Q: What are the two sequences?

A: The target is a bacterial DUF234 domain-containing protein: MYKYKSAIEIENFDYVKQIVKRDFSLYSGRFLEKYFCEKLKLKKKYSQIGTYWERANQNEIDILAIDDLEKKIKIAEVKINPKKIDLEILKQKAKKIESKFKAYDIEYLGYSLENM

The starting binder is a nanobody, numbered sequentially along its chain: QVQLVESGGGLVQAGDSLRLSCAASGRTDSTYSAGWFRQALGKEREFVAVINWNGGSTYYTDSVKGRFTISRDNAKNTVYLQMNSLKPEDTAVYYCARSEMGFMGLPHYPQVYDYWGQGTQVTVSS

In silico complex, binder last:
Amino acid sequence: MYKYKSAIEIENFDYVKQIVKRDFSLYSGRFLEKYFCEKLKLKKKYSQIGTYWERANQNEIDILAIDDLEKKIKIAEVKINPKKIDLEILKQKAKKIESKFKAYDIEYLGYSLENM
Amino acid sequence: QVQLVESGGGLVQAGDSLRLSCAASGRTDSTYSAGWFRQALGKEREFVAVINWNGGSTYYTDSVKGRFTISRDNAKNTVYLQMNSLKPEDTAVYYCARSEMGFMGLPHYPQVYDYWGQGTQVTVSS
Repeated sequence: MYKYKSAIEIENFDYVKQIVKRDFSLYSGRFLEKYFCEKLKLKKKYSQIGTYWERANQNEIDILAIDDLEKKIKIAEVKINPKKIDLEILKQKAKKIESKFKAYDIEYLGYSLENM
Repeated sequence: QVQLVESGGGLVQAGDSLRLSCAASGRTDSTYSAGWFRQALGKEREFVAVINWNGGSTYYTDSVKGRFTISRDNAKNTVYLQMNSLKPEDTAVYYCARSEMGFMGLPHYPQVYDYWGQGTQVTVSS
């Protein structure tokens, strides 16, 4: 469980932002992934939000959000440093998902501390 | 190539238990996630349960939580579905499936599974 689960659960994201900015050296990208996943859940438009990985090549996608009604998928990479986000690499990592969800439109994006 | 064969289906009365088995053959490593789906007559195939190879985490559809348990035996390359407190609504053909992917939040999409069994009928009479 995240240390700040209560603030996320009551939708006080401004409070969470202040704590992360204050304590930046103590947090990892894993916390940031959870933060953005919870923000996506608040939009209440996605049928599923999750992750994907392939063990053999350790290919991992940080966030997958699927809207089955509109047939849209949001694929996101999460980095603390926005300069480490590379959407072309993200598209390469997502090729298996693209092939399995051909009827869906896929949007690729990056999330960082700046997007909080 | 992986071939999946289900067994253990049958006709039972409400309240009974059954254990389904899904034996895999062919040359596979142990990195597959394994799941169970079911299809009642006239309905679409629906997700029942999955066990991920990464840490062995499990997910269940709400209607079977607390009654069904998915497990695996890596030495036998076999996945099980223990079904307790069976209800007539559980009547369906049960399919096992395997995916090269690990999941959180994707297990109910049939298209993410690479290999499927032929199915085994489970019929629960009142």

Q: Where does it sit?

A: Mostly through CDR3, it lies against the target's strand and loop from S47 to R55, nearby L64, I66, D68 and F101, and a helix bearing K96 and K100. All structures and outcomes here are computed predictions, not measurements.

Q: The first trial is N54L+Y109D. N54, in CDR2, rests on target W53. Y109, in CDR3, touches target Q48, I66 and F101 and hydrogen-bonds to D68. Is this an improvement?

A: No, a large predicted regression, with no reliable pose. Replacing a ring with an acid beside target D68 is a plausible cause, but the two mutations are not separated.

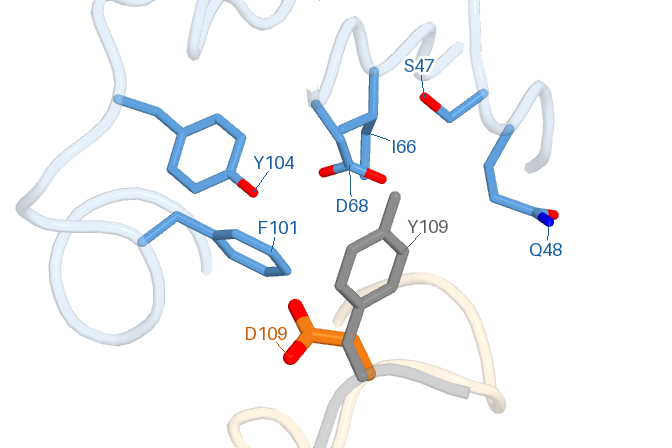
Y109D overlaid on the earlier pose near target Q48, I66, D68 and F101, with the old side chain gray, the new orange and the target blue. These views use one predicted model apiece and draw its polar contacts as dashes; the text goes by what most predictions agree on, which may be fewer bonds.

Q: G102, in CDR3, makes a backbone-to-backbone hydrogen bond with target W53. What does G102Y do to the interaction?

A: It loosens it in the prediction, and the binder's placement becomes uncertain. This stretch may need glycine's small size or backbone freedom.

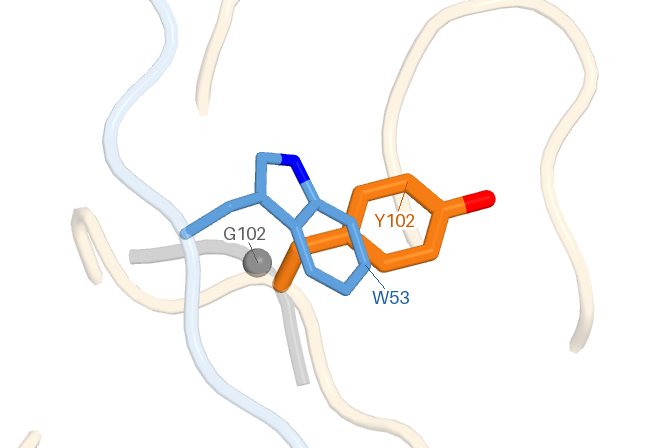
G102Y overlaid on the earlier pose beside target W53.

Q: In CDR3, M101 lies against target Y52, K96 and K100, and Q111 against target F101. Is M101F+Q111I stronger or weaker?

A: Weaker, as modelled, with no dependable pose. A rigid ring may fit less well than flexible methionine, though either mutation could be responsible.

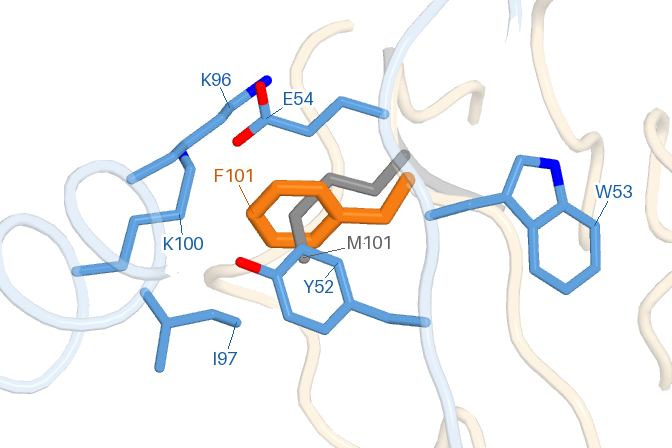
M101F among target Y52, K96, I97 and K100.

Q: Does binding rise after N54G, which removes the side chain touching target W53?

A: No, predicted binding stays about flat, and the starting design remains the incumbent. Glycine makes no lasting contact, so the asparagine seems to contribute little.

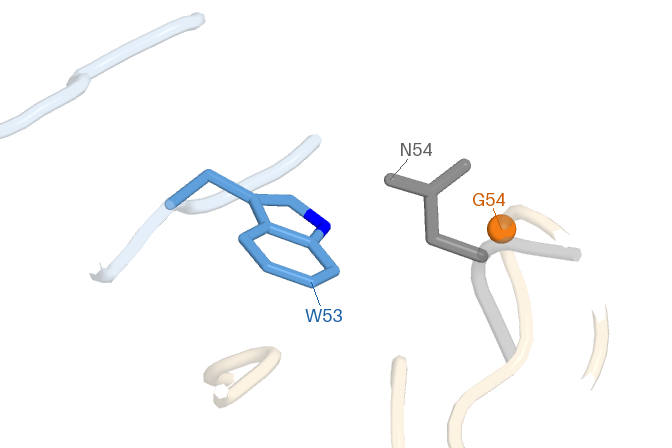
N54G beside target W53.

Q: S30, in CDR1, has no consistent contact with the target. Is S30Q an improvement?

A: No, computed binding is about the same. The longer glutamine finds no stable partner either.

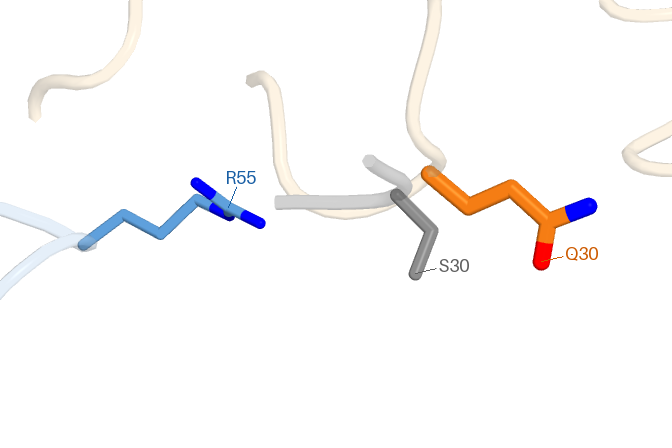
S30Q near target R55.

Q: What does Y109Q do, replacing the ring that lies on target Q48, I66, D68 and F101?

A: It loosens the predicted interaction, leaving the pose unsettled. Glutamine can hydrogen-bond, but probably cannot replace a broad ring against the target's hydrophobic I66 and F101.

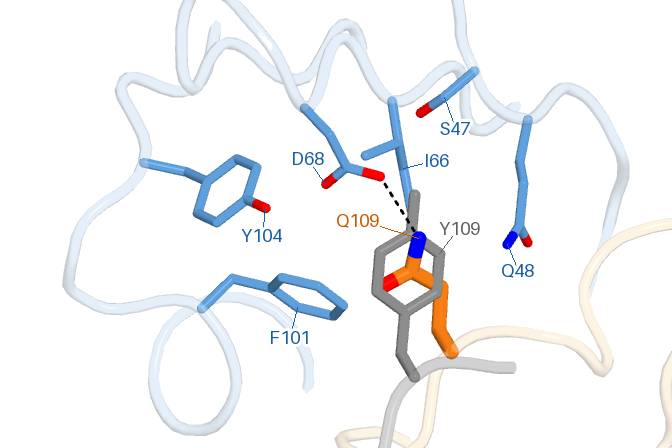
Y109Q near target Q48, I66, D68 and F101.

Q: Y109D+Q111L changes that tyrosine and the glutamine, both touching target F101. Stronger or weaker?

A: Much weaker in the prediction, with no trustworthy pose. Both large losses so far share Y109D, which casts suspicion on it without isolating it.

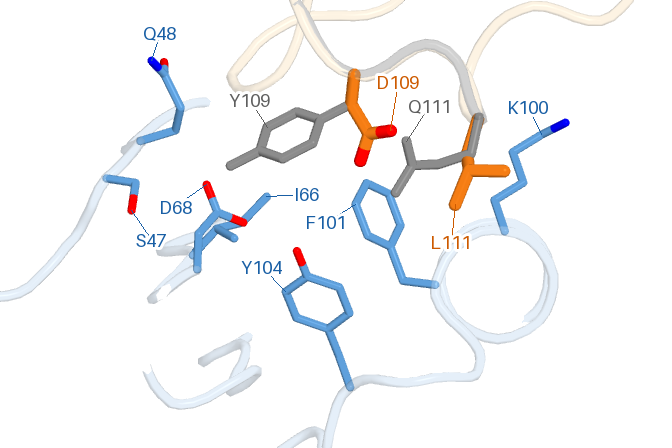
Y109D+Q111L overlaid on the earlier pose near target I66, D68, K100 and F101.

Q: Y109K puts a positive charge where tyrosine hydrogen-bonds to target D68. Does binding rise?

A: No, predicted binding falls sharply, and no clear pose emerges. Acidic, neutral and basic replacements all accompany losses, suggesting that the ring and its hydroxyl matter more than charge pairing.

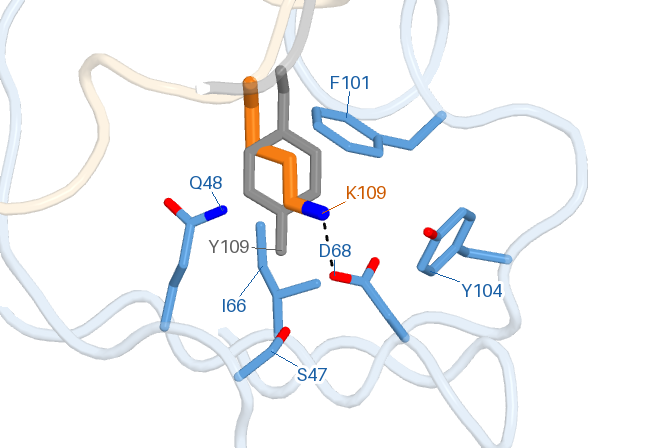
Y109K near target Q48, I66, D68 and F101.

Q: Y32, in CDR1, has no regular hold on the target. Is Y32I an improvement?

A: Yes, a predicted improvement, and it becomes the incumbent. I32 nestles against target E54 and R55. Binder N52 also reaches target W53, and binder M101 reaches target I97. A smaller, branched side chain may let the target's loop settle closer.

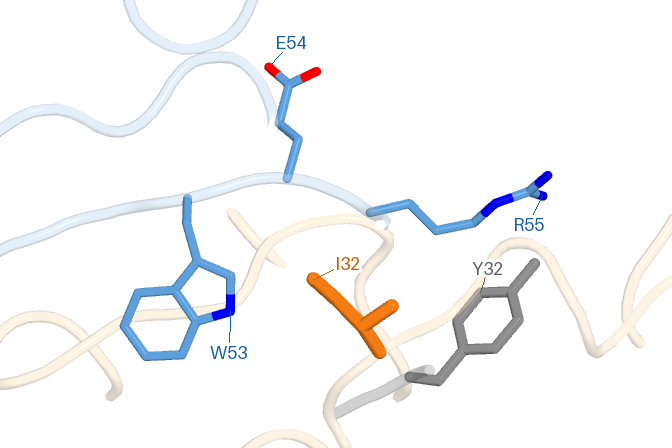
Y32I beside target W53, E54 and R55.

Q: On this incumbent, G102 still bonds to the backbone of target W53. What does G102H do?

A: It loosens the modelled interaction. The backbone bond survives, histidine touches target W53, and the backbone of binder G105 bonds to target Q48, but binder N52 loses W53. The ring may disturb the surrounding fit.

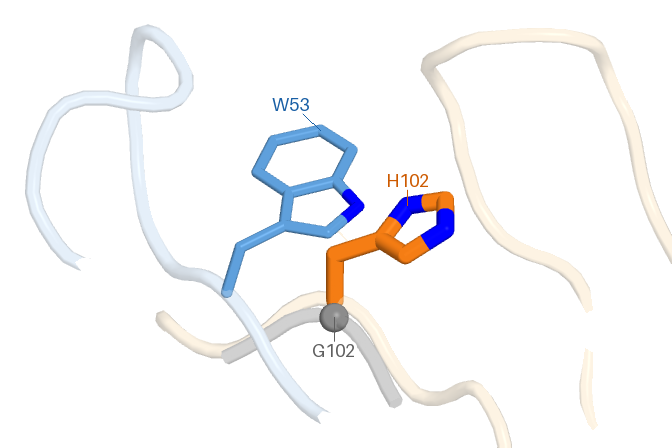
G102H beside target W53.

Q: F103, in CDR3, only grazes target T51, Y52 and W53. Is F103H stronger or weaker?

A: Neither; about equal as computed, so F103 stays. Histidine brushes the same residues, and so light a contact probably discriminates little between rings.

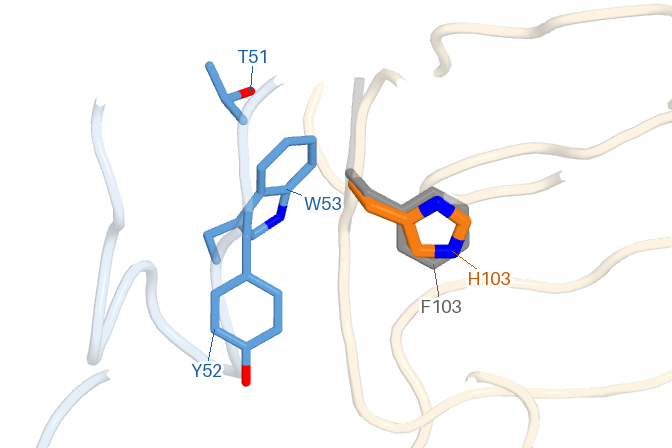
F103H near target T51, Y52 and W53.

Q: I32 rests on target E54 and R55, and L106, in CDR3, on target L64 and I66. Does binding rise after I32V+L106Y?

A: Yes, predicted binding rises, and both mutations carry forward. V32 lies against target W53 and R55, while Y106 trades leucine's packing for a backbone hydrogen bond to target Q48. Binder F103 gains target L64, and binder Y109 bonds to target S47. Binder H108 and Q111 lose their packing on target Q48 and F101, respectively. CDR3 appears to resettle, but neither mutation can be credited alone.

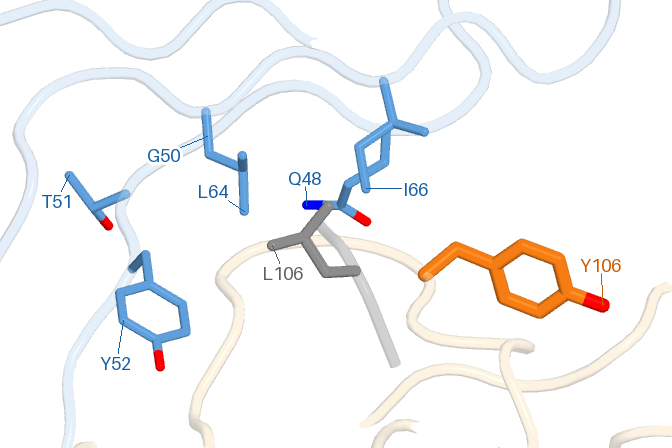
L106Y near target Q48, G50, L64 and I66.

Q: Y106 holds target Q48 through its backbone. Is Y106G an improvement?

A: Yes, a predicted improvement, making this the incumbent. G106 hardly meets target Q48, so direct contacts do not explain the gain. Shedding bulk or freeing the backbone may help the loop sit better.

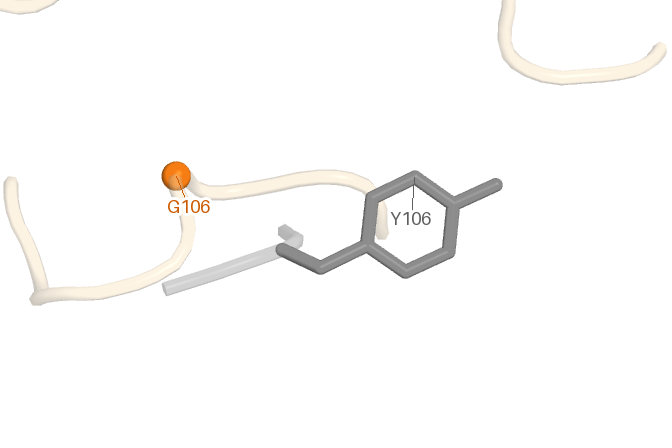
Y106G with the old binder overlaid on the new pose, and no target residue near enough to draw.

Q: Q111 now leans on target K100. What does Q111D do?

A: It loosens the predicted interaction. Aspartate scarcely reaches the lysine and forms no salt bridge, although binder G106 gains a backbone bond to target Q48. The shorter side chain probably gives up packing without a compensating charge pair.

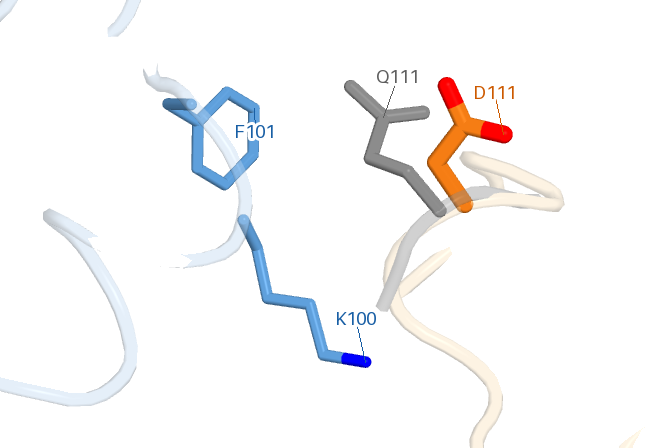
Q111D near target K100 and F101.

Q: G102 retains its backbone bond with target W53. Is G102W stronger or weaker?

A: Weaker, as modelled. The bond persists and tryptophan touches target W53. Binder F103 adds target I66 and F101, and binder G106 bonds to target Q48. These added contacts do not explain the loss; with three different rings all faring worse here, backbone strain or crowding seems plausible.

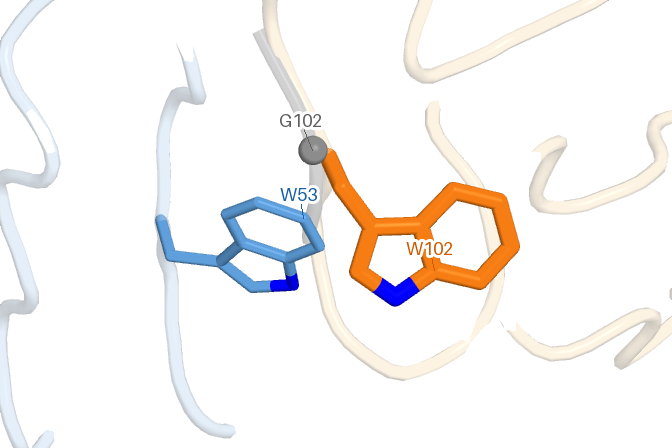
G102W beside target W53.

Q: Which design is best overall?

A: The one carrying Y32V+L106G relative to the start. It has a confidently modelled interface and far better predicted binding: QVQLVESGGGLVQAGDSLRLSCAASGRTDSTVSAGWFRQALGKEREFVAVINWNGGSTYYTDSVKGRFTISRDNAKNTVYLQMNSLKPEDTAVYYCARSEMGFMGGPHYPQVYDYWGQGTQVTVSS

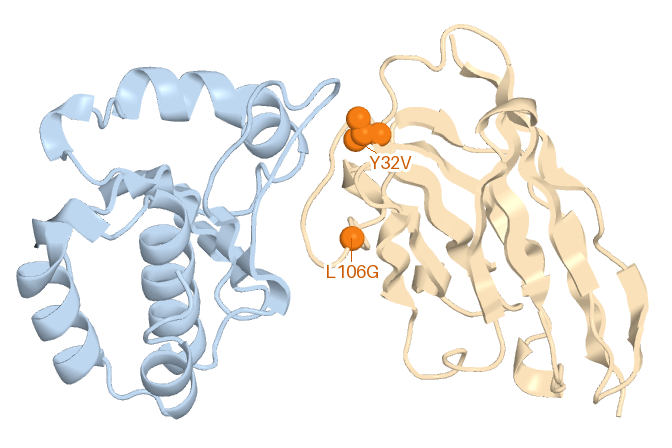
The final complex, with the target pale blue, the binder pale orange and the changed positions, 32 and 106, as orange spheres.

Q: What does this target want from a binder?

A: The predictions favor tyrosine at binder position 109, covering target I66 and F101 and hydrogen-bonding to S47 and D68. They favor glycine at 102, with the backbones of binder G102 and M104 pairing with target W53 and T51. A compact hydrophobic residue suits binder position 32, against target W53 to R55, and glycine suits 106.

The best model also keeps binder M101 against target Y52, K96, I97 and K100, and binder Q111 against K100. Binder D29, E100 and D114 form salt bridges with target R55, K96 and K100, respectively, though no trial tests those acids. Binder positions 30, 54 and 103 tolerate the single mutations tried. The predictions argue against rings at 102, charged or amide replacements at 109, and aspartate at 111.